User: What is the target, and where does the binder sit?

Expert: It is a crossover junction endodeoxyribonuclease from Gammaproteobacteria, possibly a single domain. The site is mostly helical, with neighbouring loops and strands. All structures and binding outcomes here come from computation, not experiment.

User: Here is the target: MMKKIIIGIDPGLTGGIAILGSRNKELIRVEDMPIIPEGGKKKVSGHGLMKIIGGYTRHQVEMVYLEKVGARPGQGVVSMFNFGRSYGAVEAAVSLMGFPLTYVTPQRWKRSAGLMGAHKDASRGKVLDLYPDADVHRKKDNGRADAVLIARYGESA

And the starting design, a 67-residue minibinder: DDEDEDDEDEDEEDRQLRKRAKKLLARYIEAFEEVDDPVEKAAIVVALVAAIPVILEYVRERRRERQ

Predicted starting complex, target first:
């Protein structure tokens, strides 16, 4: 029987990508969201996404869990713009590879992880409890940690 | 042209890529039409615009790999 993986994605510029084994939920890989400069700004790299997840066939991927964040009238135009740019790049890469894709709200995966109401840094602590060798030790690694938990708890209500 | 089965397999991959791209773009159009809030509509348009170069880049990479 072919071993499958689960992919979790925190889609922001400071987000991340995590790959778990499907059966035992072992952490195989975690990466920062790949970024590339564009005119003095940064954007998600489509090529970088393809390098991280494009080596898997669609039959090896049980599910991609992508964090869903809703647009809000009170958030401001810049926040909405950056969200749309990251989301579009990620959705295109996953869709073209033919991977199955499901969206997970922050509320759902945080509830399953026991992190509702927790500090923004709590994801790193939770990941290190589950995976002591995970490369999420620095404060800048919150996006990596979130991606791991999205993958770990994406299926849970 | 006199193409054999290798060309037929590549044509099938191209057809699947086009199908996936069309389905993705259709989802953005449907979301745009479904959402009433102008800020949310703008976010959907930005996502669509960001998706297009990734789609084109992926298709080019697959064609290059066939050569």
């Amino acid at each position: 029987m072919m071993k499958k993986i689960i992919i979790g994605i925190d889609p922001g510029l400071t987000g991340g990508i995590a790959i778990l084994g499907s059966r035992n939920k072992e952490l195989i890989r975690v990466e920062d969201m790949p970024i590339i400069p564009e005119g003095g700004k940064k954007k998600v790299s489509g090529h970088g996404l393809m390098k991280i997840i494009g080596g898997y066939t669609r039959h090896q991927v049980e599910m991609v869990y992508l964090e869903k964040v809703g647009a809000r009238p009170g958030q401001g135009v810049v926040s909405m713009f950056n969200f749309g740019r990251s989301y579009g790049a990620v959705e295109a890469a996953v869709s073209l590879m033919g991977f199955p894709l499901t969206y997970v709200t922050p509320q759902r995966w945080k509830r399953s992880a026991g992190l509702m109401g927790a500090h923004k840094d709590a994801s790193r602590g939770k990941v290190l409890d589950l995976y002591p060798d995970a490369d999420v030790h620095r404060k800048k690694d919150n996006g990596r940690a979130d991606a791991v938990l999205i993958a770990r708890y994406g299926e849970s209500a | 042209d006199d193409e054999d089965e290798d060309d037929e397999d590549e044509d099938e991959e191209d057809r699947q890529l086009r199908k996936r791209a069309k389905k993705l773009l259709a989802r953005y159009i449907e979301a745009f039409e479904e959402v009433d809030d102008p800020v949310e509509k703008a976010a959907i348009v930005v996502a669509l615009v960001a998706a297009i170069p990734v789609i084109l880049e992926y298709v080019r990479e697959r064609r290059r790999e066939r050569q």

Each step alters the template, the best design so far. What does the binder's arginine 27 to methionine do?

Expert: Arg27, in helix 1, only grazes the target's Ser95 and Tyr103. The substitution is expected to hurt badly. No reliable pose emerges, which such light contacts hardly explain.

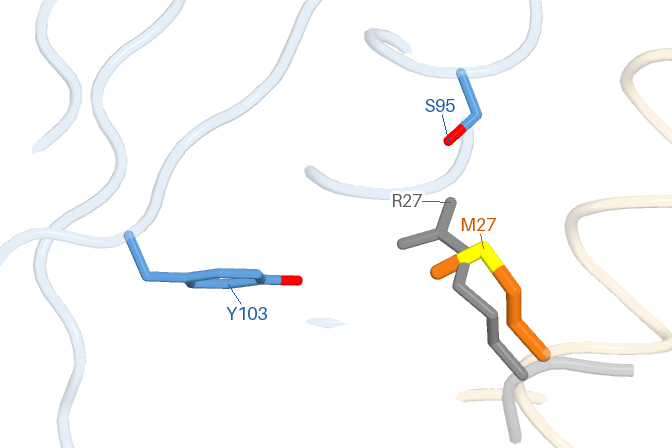
Arginine 27 to methionine near Ser95 and Tyr103, with the old side chain gray, the new orange and target residues blue. Dashes in these pictures mark polar contacts in a single prediction; the description keeps to bonds found in a majority of the models.

User: And proline 53 to glutamate?

Expert: Pro53, in helix 2, has no steady target contact. The variant comes out far ahead in the prediction and becomes the template. Glu53 forms a salt bridge with the target's Lys43, despite the like charge of Glu38 nearby, and binder Glu61 gains a hydrogen bond to the target's His47. Removing proline may also steady the helix.

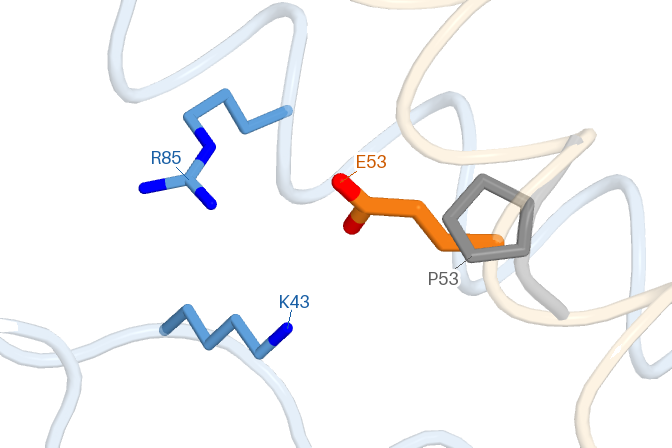
Proline 53 to glutamate, with the target's Lys43 and Arg85.

User: Leucine 17 to phenylalanine?

Expert: Leu17, in helix 1, rests against the target's Leu96. This is expected to hurt considerably. Phenylalanine keeps that contact, but binder Arg20, Ala42 and Ala51 lose packing, so the ring may displace the helices.

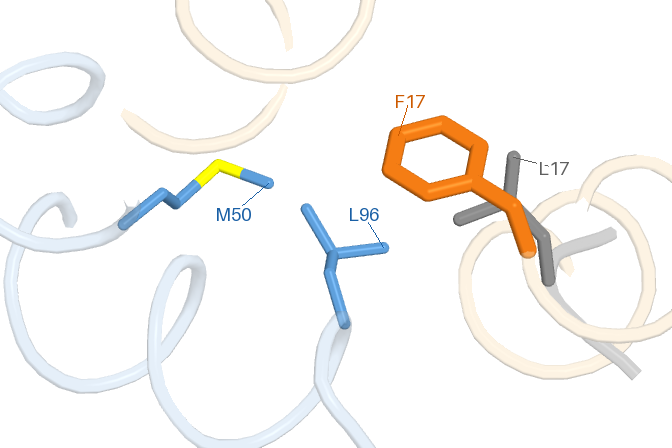
Leucine 17 to phenylalanine, with the target's Met50 and Leu96.

User: What about arginine 27 to glutamine, alanine 47 to valine and glutamate 57 to arginine together?

Expert: On the target, Arg27 now hydrogen-bonds to Tyr103, Ala47 touches Gly84, and Glu57 meets Gly46 and His47, bonding to the latter's backbone. The trio falls far behind in the prediction. Val47 additionally reaches Gly88 and Arg57 still touches His47, but both hydrogen bonds vanish. Their loss may matter, though no substitution is isolated.

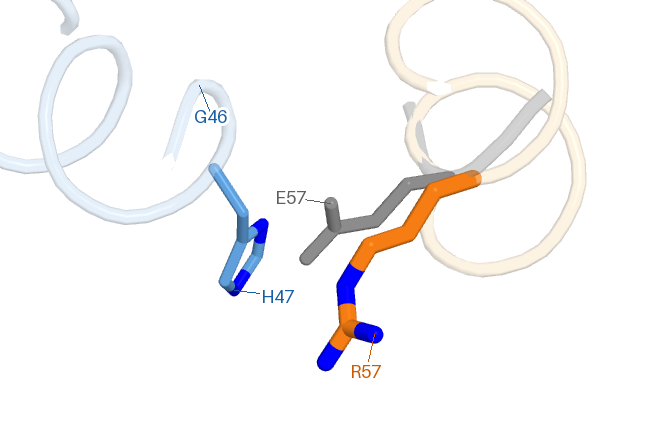
Glutamate 57 to arginine, with the target's Gly46 and His47.

User: Arginine 20 to phenylalanine, valine 54 to phenylalanine and isoleucine 55 to alanine?

Expert: Arg20, in helix 1, lies against the target's Ser95, Leu96 and Gly98 and hydrogen-bonds to Leu96's backbone. In helix 2, Val54 covers the target's Ala89 and Ala92, and Ile55 meets Leu96. The combination is expected to hurt severely. It has no dependable pose, perhaps because so much packing changes at once.

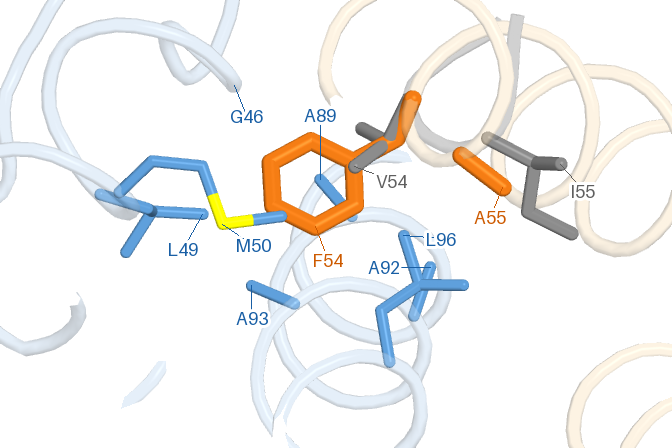
Valine 54 to phenylalanine and isoleucine 55 to alanine, laid onto the earlier pose near the target's Ala89, Ala92 and Leu96.

User: Glutamate 40 to aspartate?

Expert: Glu40, in helix 2, brushes the target's Ala71 and Met80. The variant comes out behind in the prediction. The shorter Asp40 brushes only Met80, and binder Ala51 leaves the target's Gly88, hinting at a shift in the helix.

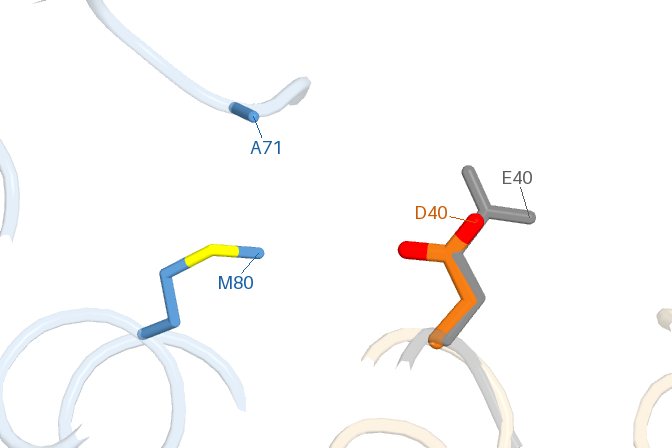
Glutamate 40 to aspartate, with the target's Ala71 and Met80.

User: Valine 54 to alanine?

Expert: Val54 sits on the target's Ala89 and Ala92. Trimming it is expected to hurt greatly. The binder finds no convincing pose, probably because alanine leaves a gap over these small hydrophobic residues.

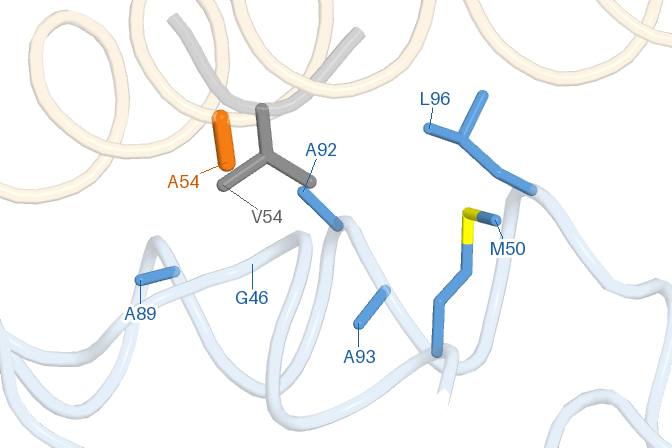
Valine 54 to alanine, with the target's Ala89, Ala92 and Ala93.

User: Leucine 24 to phenylalanine, alanine 47 to tryptophan and isoleucine 55 to asparagine?

Expert: Leu24, in helix 1, contacts the target's Glu91, Ala92 and Ser95, while Ala47 meets Gly84 and Ile55 meets Leu96. Together they come out far behind in the prediction, with no trustworthy pose. Crowding by the rings or a polar group against leucine could be responsible.

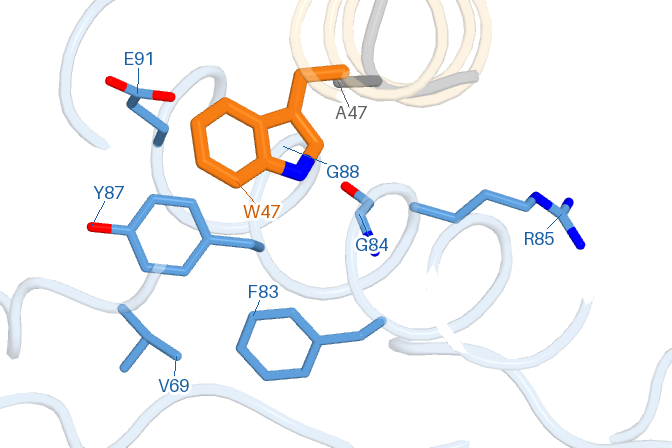
Alanine 47 to tryptophan, with the target's Gly84, Tyr87 and Gly88.

User: Alanine 47 to lysine alone?

Expert: Ala47, in helix 2, faces the target's Gly84. The prediction is about level, so the template stays. Lysine lies along the target's Tyr87 and Gly88 instead, apparently trading one contact for comparable ones.

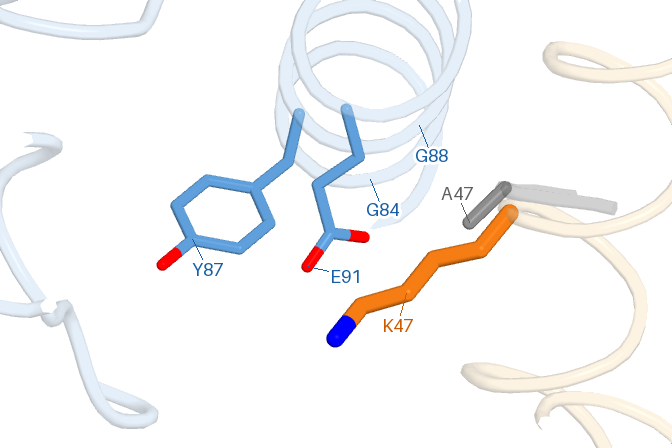
Alanine 47 to lysine, with the target's Gly84, Tyr87 and Gly88.

User: Valine 46 to aspartate, alanine 47 to arginine and glutamate 61 to tyrosine?

Expert: Along helix 2, Val46 contacts the target's Phe81 and Arg85, Ala47 touches Gly84, and Glu61 hydrogen-bonds to His47. This set is expected to hurt heavily. Arg47 keeps Gly84, but Asp46 loses Phe81 and Tyr61 has no steady partner. Those losses plausibly outweigh a new salt bridge from binder Glu53 to Arg85.

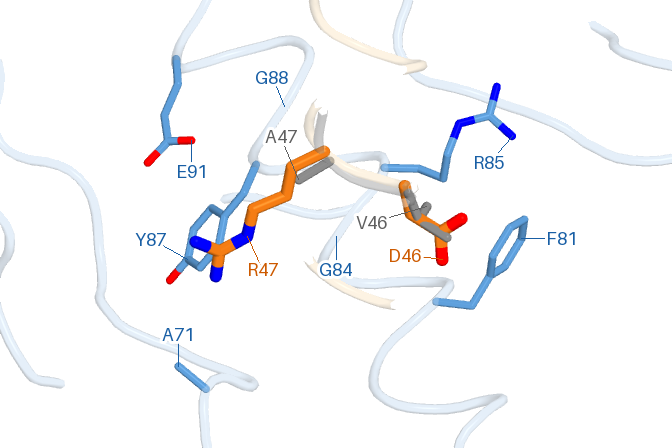
Alanine 47 to arginine and valine 46 to aspartate, with the target's Phe81, Gly84 and Arg85.

User: Isoleucine 55 to leucine?

Expert: Ile55 leans on the target's Leu96. In the prediction, the swap comes out behind. Leucine holds that contact and binder Arg27 gains a hydrogen bond to the target's Ser95, but binder Arg20, Leu24 and Ala51 lose packing. The branching pattern seems to matter.

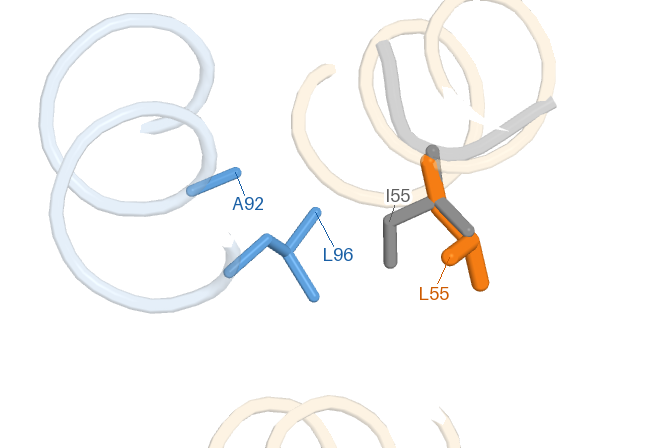
Isoleucine 55 to leucine, with the target's Ala92 and Leu96.

User: Arginine 20 to tryptophan, valine 46 to isoleucine and alanine 51 to arginine?

Expert: Arg20 bonds to the backbone of the target's Leu96, Val46 meets Phe81 and Arg85, and Ala51, in helix 2, sits against Gly88. The variant comes out far behind in the prediction, lacking a reliable pose. A lost hydrogen bond or bulk against glycine might explain it.

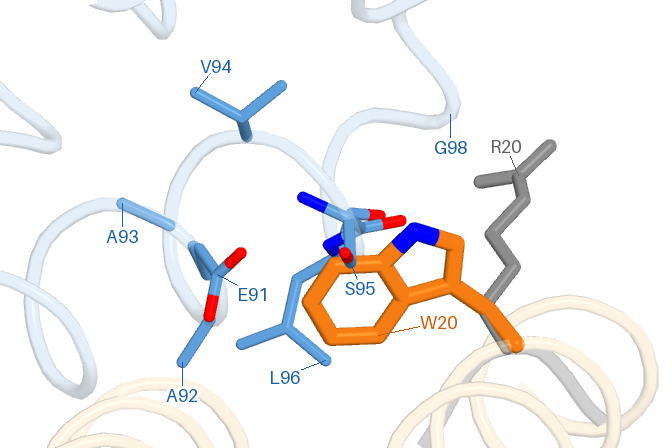
Arginine 20 to tryptophan, laid onto the earlier pose near the target's Ser95, Leu96 and Gly98.

User: Arginine 20 to phenylalanine by itself?

Expert: Arg20 makes its backbone hydrogen bond and packing close to the target's like-charged Arg58. Replacing it is expected to hurt sharply. No credible pose remains, suggesting that those contacts outweigh any repulsion. This substitution alone could account for the earlier setback that included it.

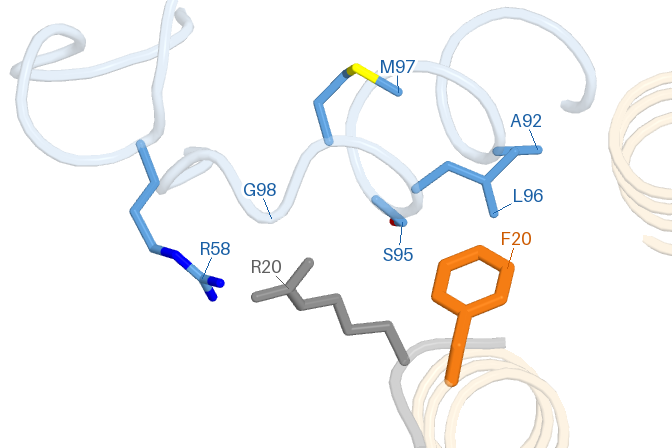
Arginine 20 to phenylalanine, with the target's Arg58, Ser95 and Leu96.

User: Glutamate 61 to histidine?

Expert: Glu61 hydrogen-bonds to the target's His47. The change is expected to hurt. His61 merely skims His47, and binder Ala42 and Ala51 lose packing. Glutamate is probably the better bonding partner.

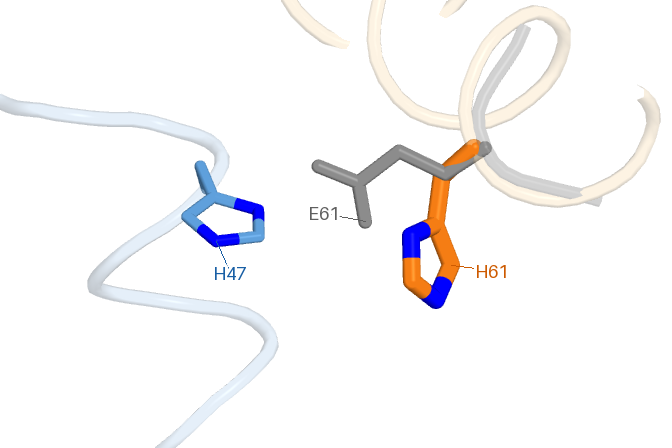
Glutamate 61 to histidine, with the target's His47.

User: Alanine 43 to phenylalanine?

Expert: Ala43, in helix 2, lightly touches the target's Met80, Phe81 and Gly84. This comes out ahead in the prediction and is the new template. The ring nestles against the target's Met80, Phe83, Gly84 and Tyr87. It likely fills hydrophobic space that alanine leaves empty, although binder Val39, Ala42 and Ala47 give up contacts.

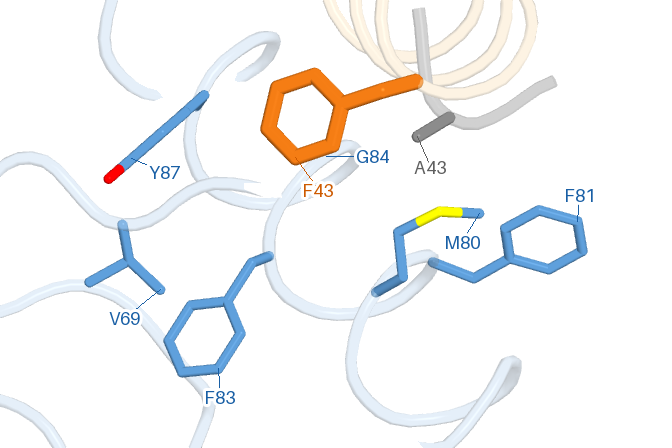
Alanine 43 to phenylalanine, with the target's Met80, Phe83 and Tyr87.

User: Valine 39 to glycine, valine 46 to isoleucine and valine 59 to leucine?

Expert: In helix 2, Val39 grazes the target's Ala71 and Met80, Val46 contacts Phe81, Gly84 and Arg85, and Val59 has no steady partner. The combination is expected to help, and all three carry forward. Their partners are unchanged, while binder Glu57 loses its hold on the target's His47, so the contacts do not explain the gain or assign credit.

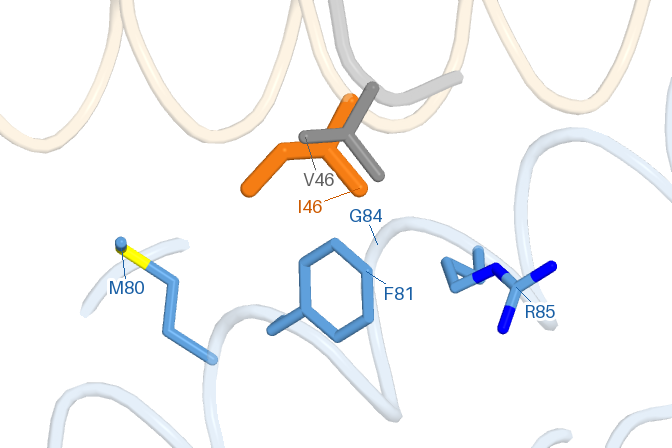
Valine 46 to isoleucine, with the target's Phe81, Gly84 and Arg85.

User: Leucine 24 to serine, alanine 51 to glutamate and glutamate 57 to alanine?

Expert: Leu24 covers the target's Glu91, Ala92 and Ser95, Ala51 meets Gly88, and Glu57 now only skims Gly46 and His47. The prediction puts this far behind, without a dependable pose. Polar groups at closely packed positions are a plausible cause.

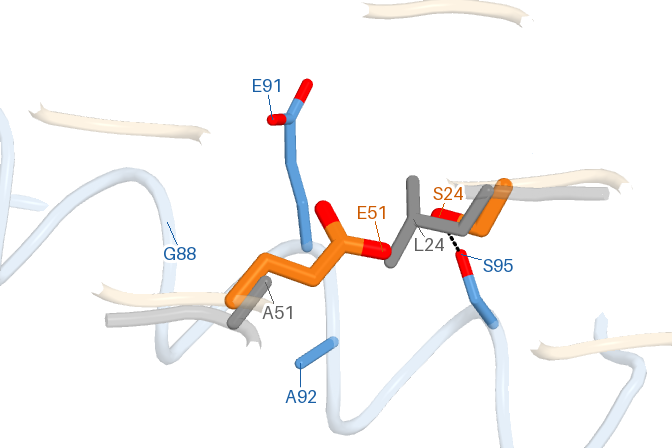
Alanine 51 to glutamate and leucine 24 to serine, with the target's Gly88, Glu91 and Ala92.

User: Isoleucine 29 to alanine?

Expert: Ile29, in helix 1, makes no steady target contact. The substitution is expected to make little difference and is not kept. Alanine makes none either, consistent with a position outside the interface.

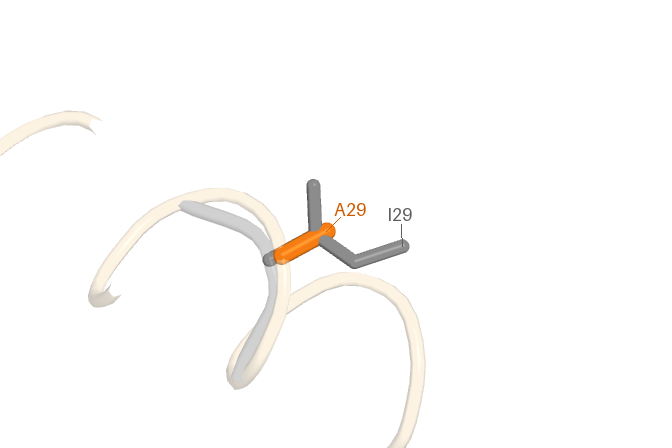
Isoleucine 29 to alanine, with no target residue close enough to draw.

User: Leucine 17 to phenylalanine on this template?

Expert: Leu17 still rests on the target's Leu96. Again the variant comes out far behind in the prediction. The ring keeps Leu96, but binder Arg20, Leu24 and Ala51 lose packing, as though the bulk shifts the binder.

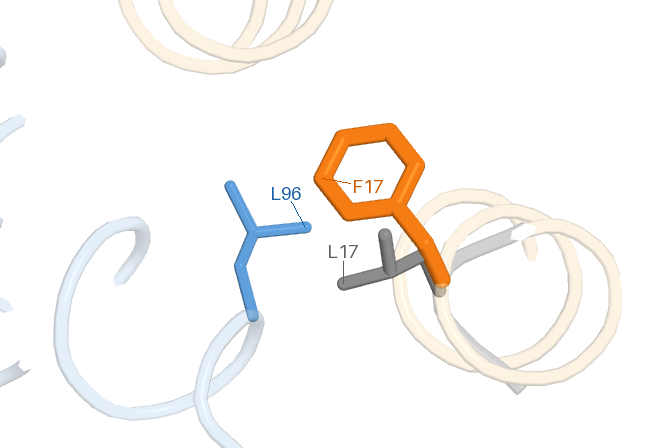
Leucine 17 to phenylalanine, with the target's Leu96.

User: Which design is best overall?

Expert: The one carrying Gly39, Phe43, Ile46, Glu53 and Leu59. It comes out far ahead of the start in the prediction, with a confidently modelled interface.

Its sequence is: DDEDEDDEDEDEEDRQLRKRAKKLLARYIEAFEEVDDPGEKAFIVIALVAAIEVILEYLRERRRERQ

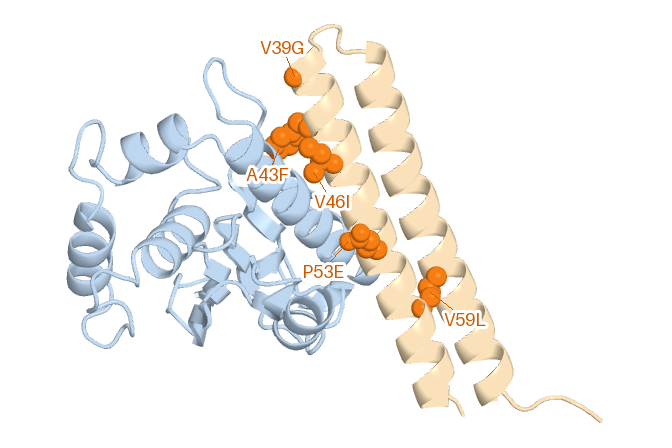
The final complex, with the target pale blue, the binder pale orange and changed side chains as orange spheres.

User: So what does this target want?

Expert: The predictions favor hydrophobic side chains fitted closely to the target's helix from Met80 to Leu96. Binder Phe43 fills the space by Met80, Phe83 and Tyr87, and Ile46 covers Phe81. Small Ala50 and Ala51 face the target's Gly88, Val54 covers Ala89 and Ala92, and Leu24 also meets Ala92. Binder Leu17, Ile55 and Tyr58 surround Leu96.

Among polar residues, they favor binder Arg20 bonding to the target's Leu96 backbone, Arg27 to Tyr103, and Glu53 near a positive charge, Arg85 in the final model. Binder Tyr28 also bonds to the target's Glu91.

On the binder, they disfavor rings at 17 or 20, methionine at 27, aspartate at 40, proline at 53, alanine at 54, leucine at 55 and histidine at 61. Many weaker predicted designs also lose the contact between binder Ala51 and the target's Gly88, so a snug fit there appears worth protecting.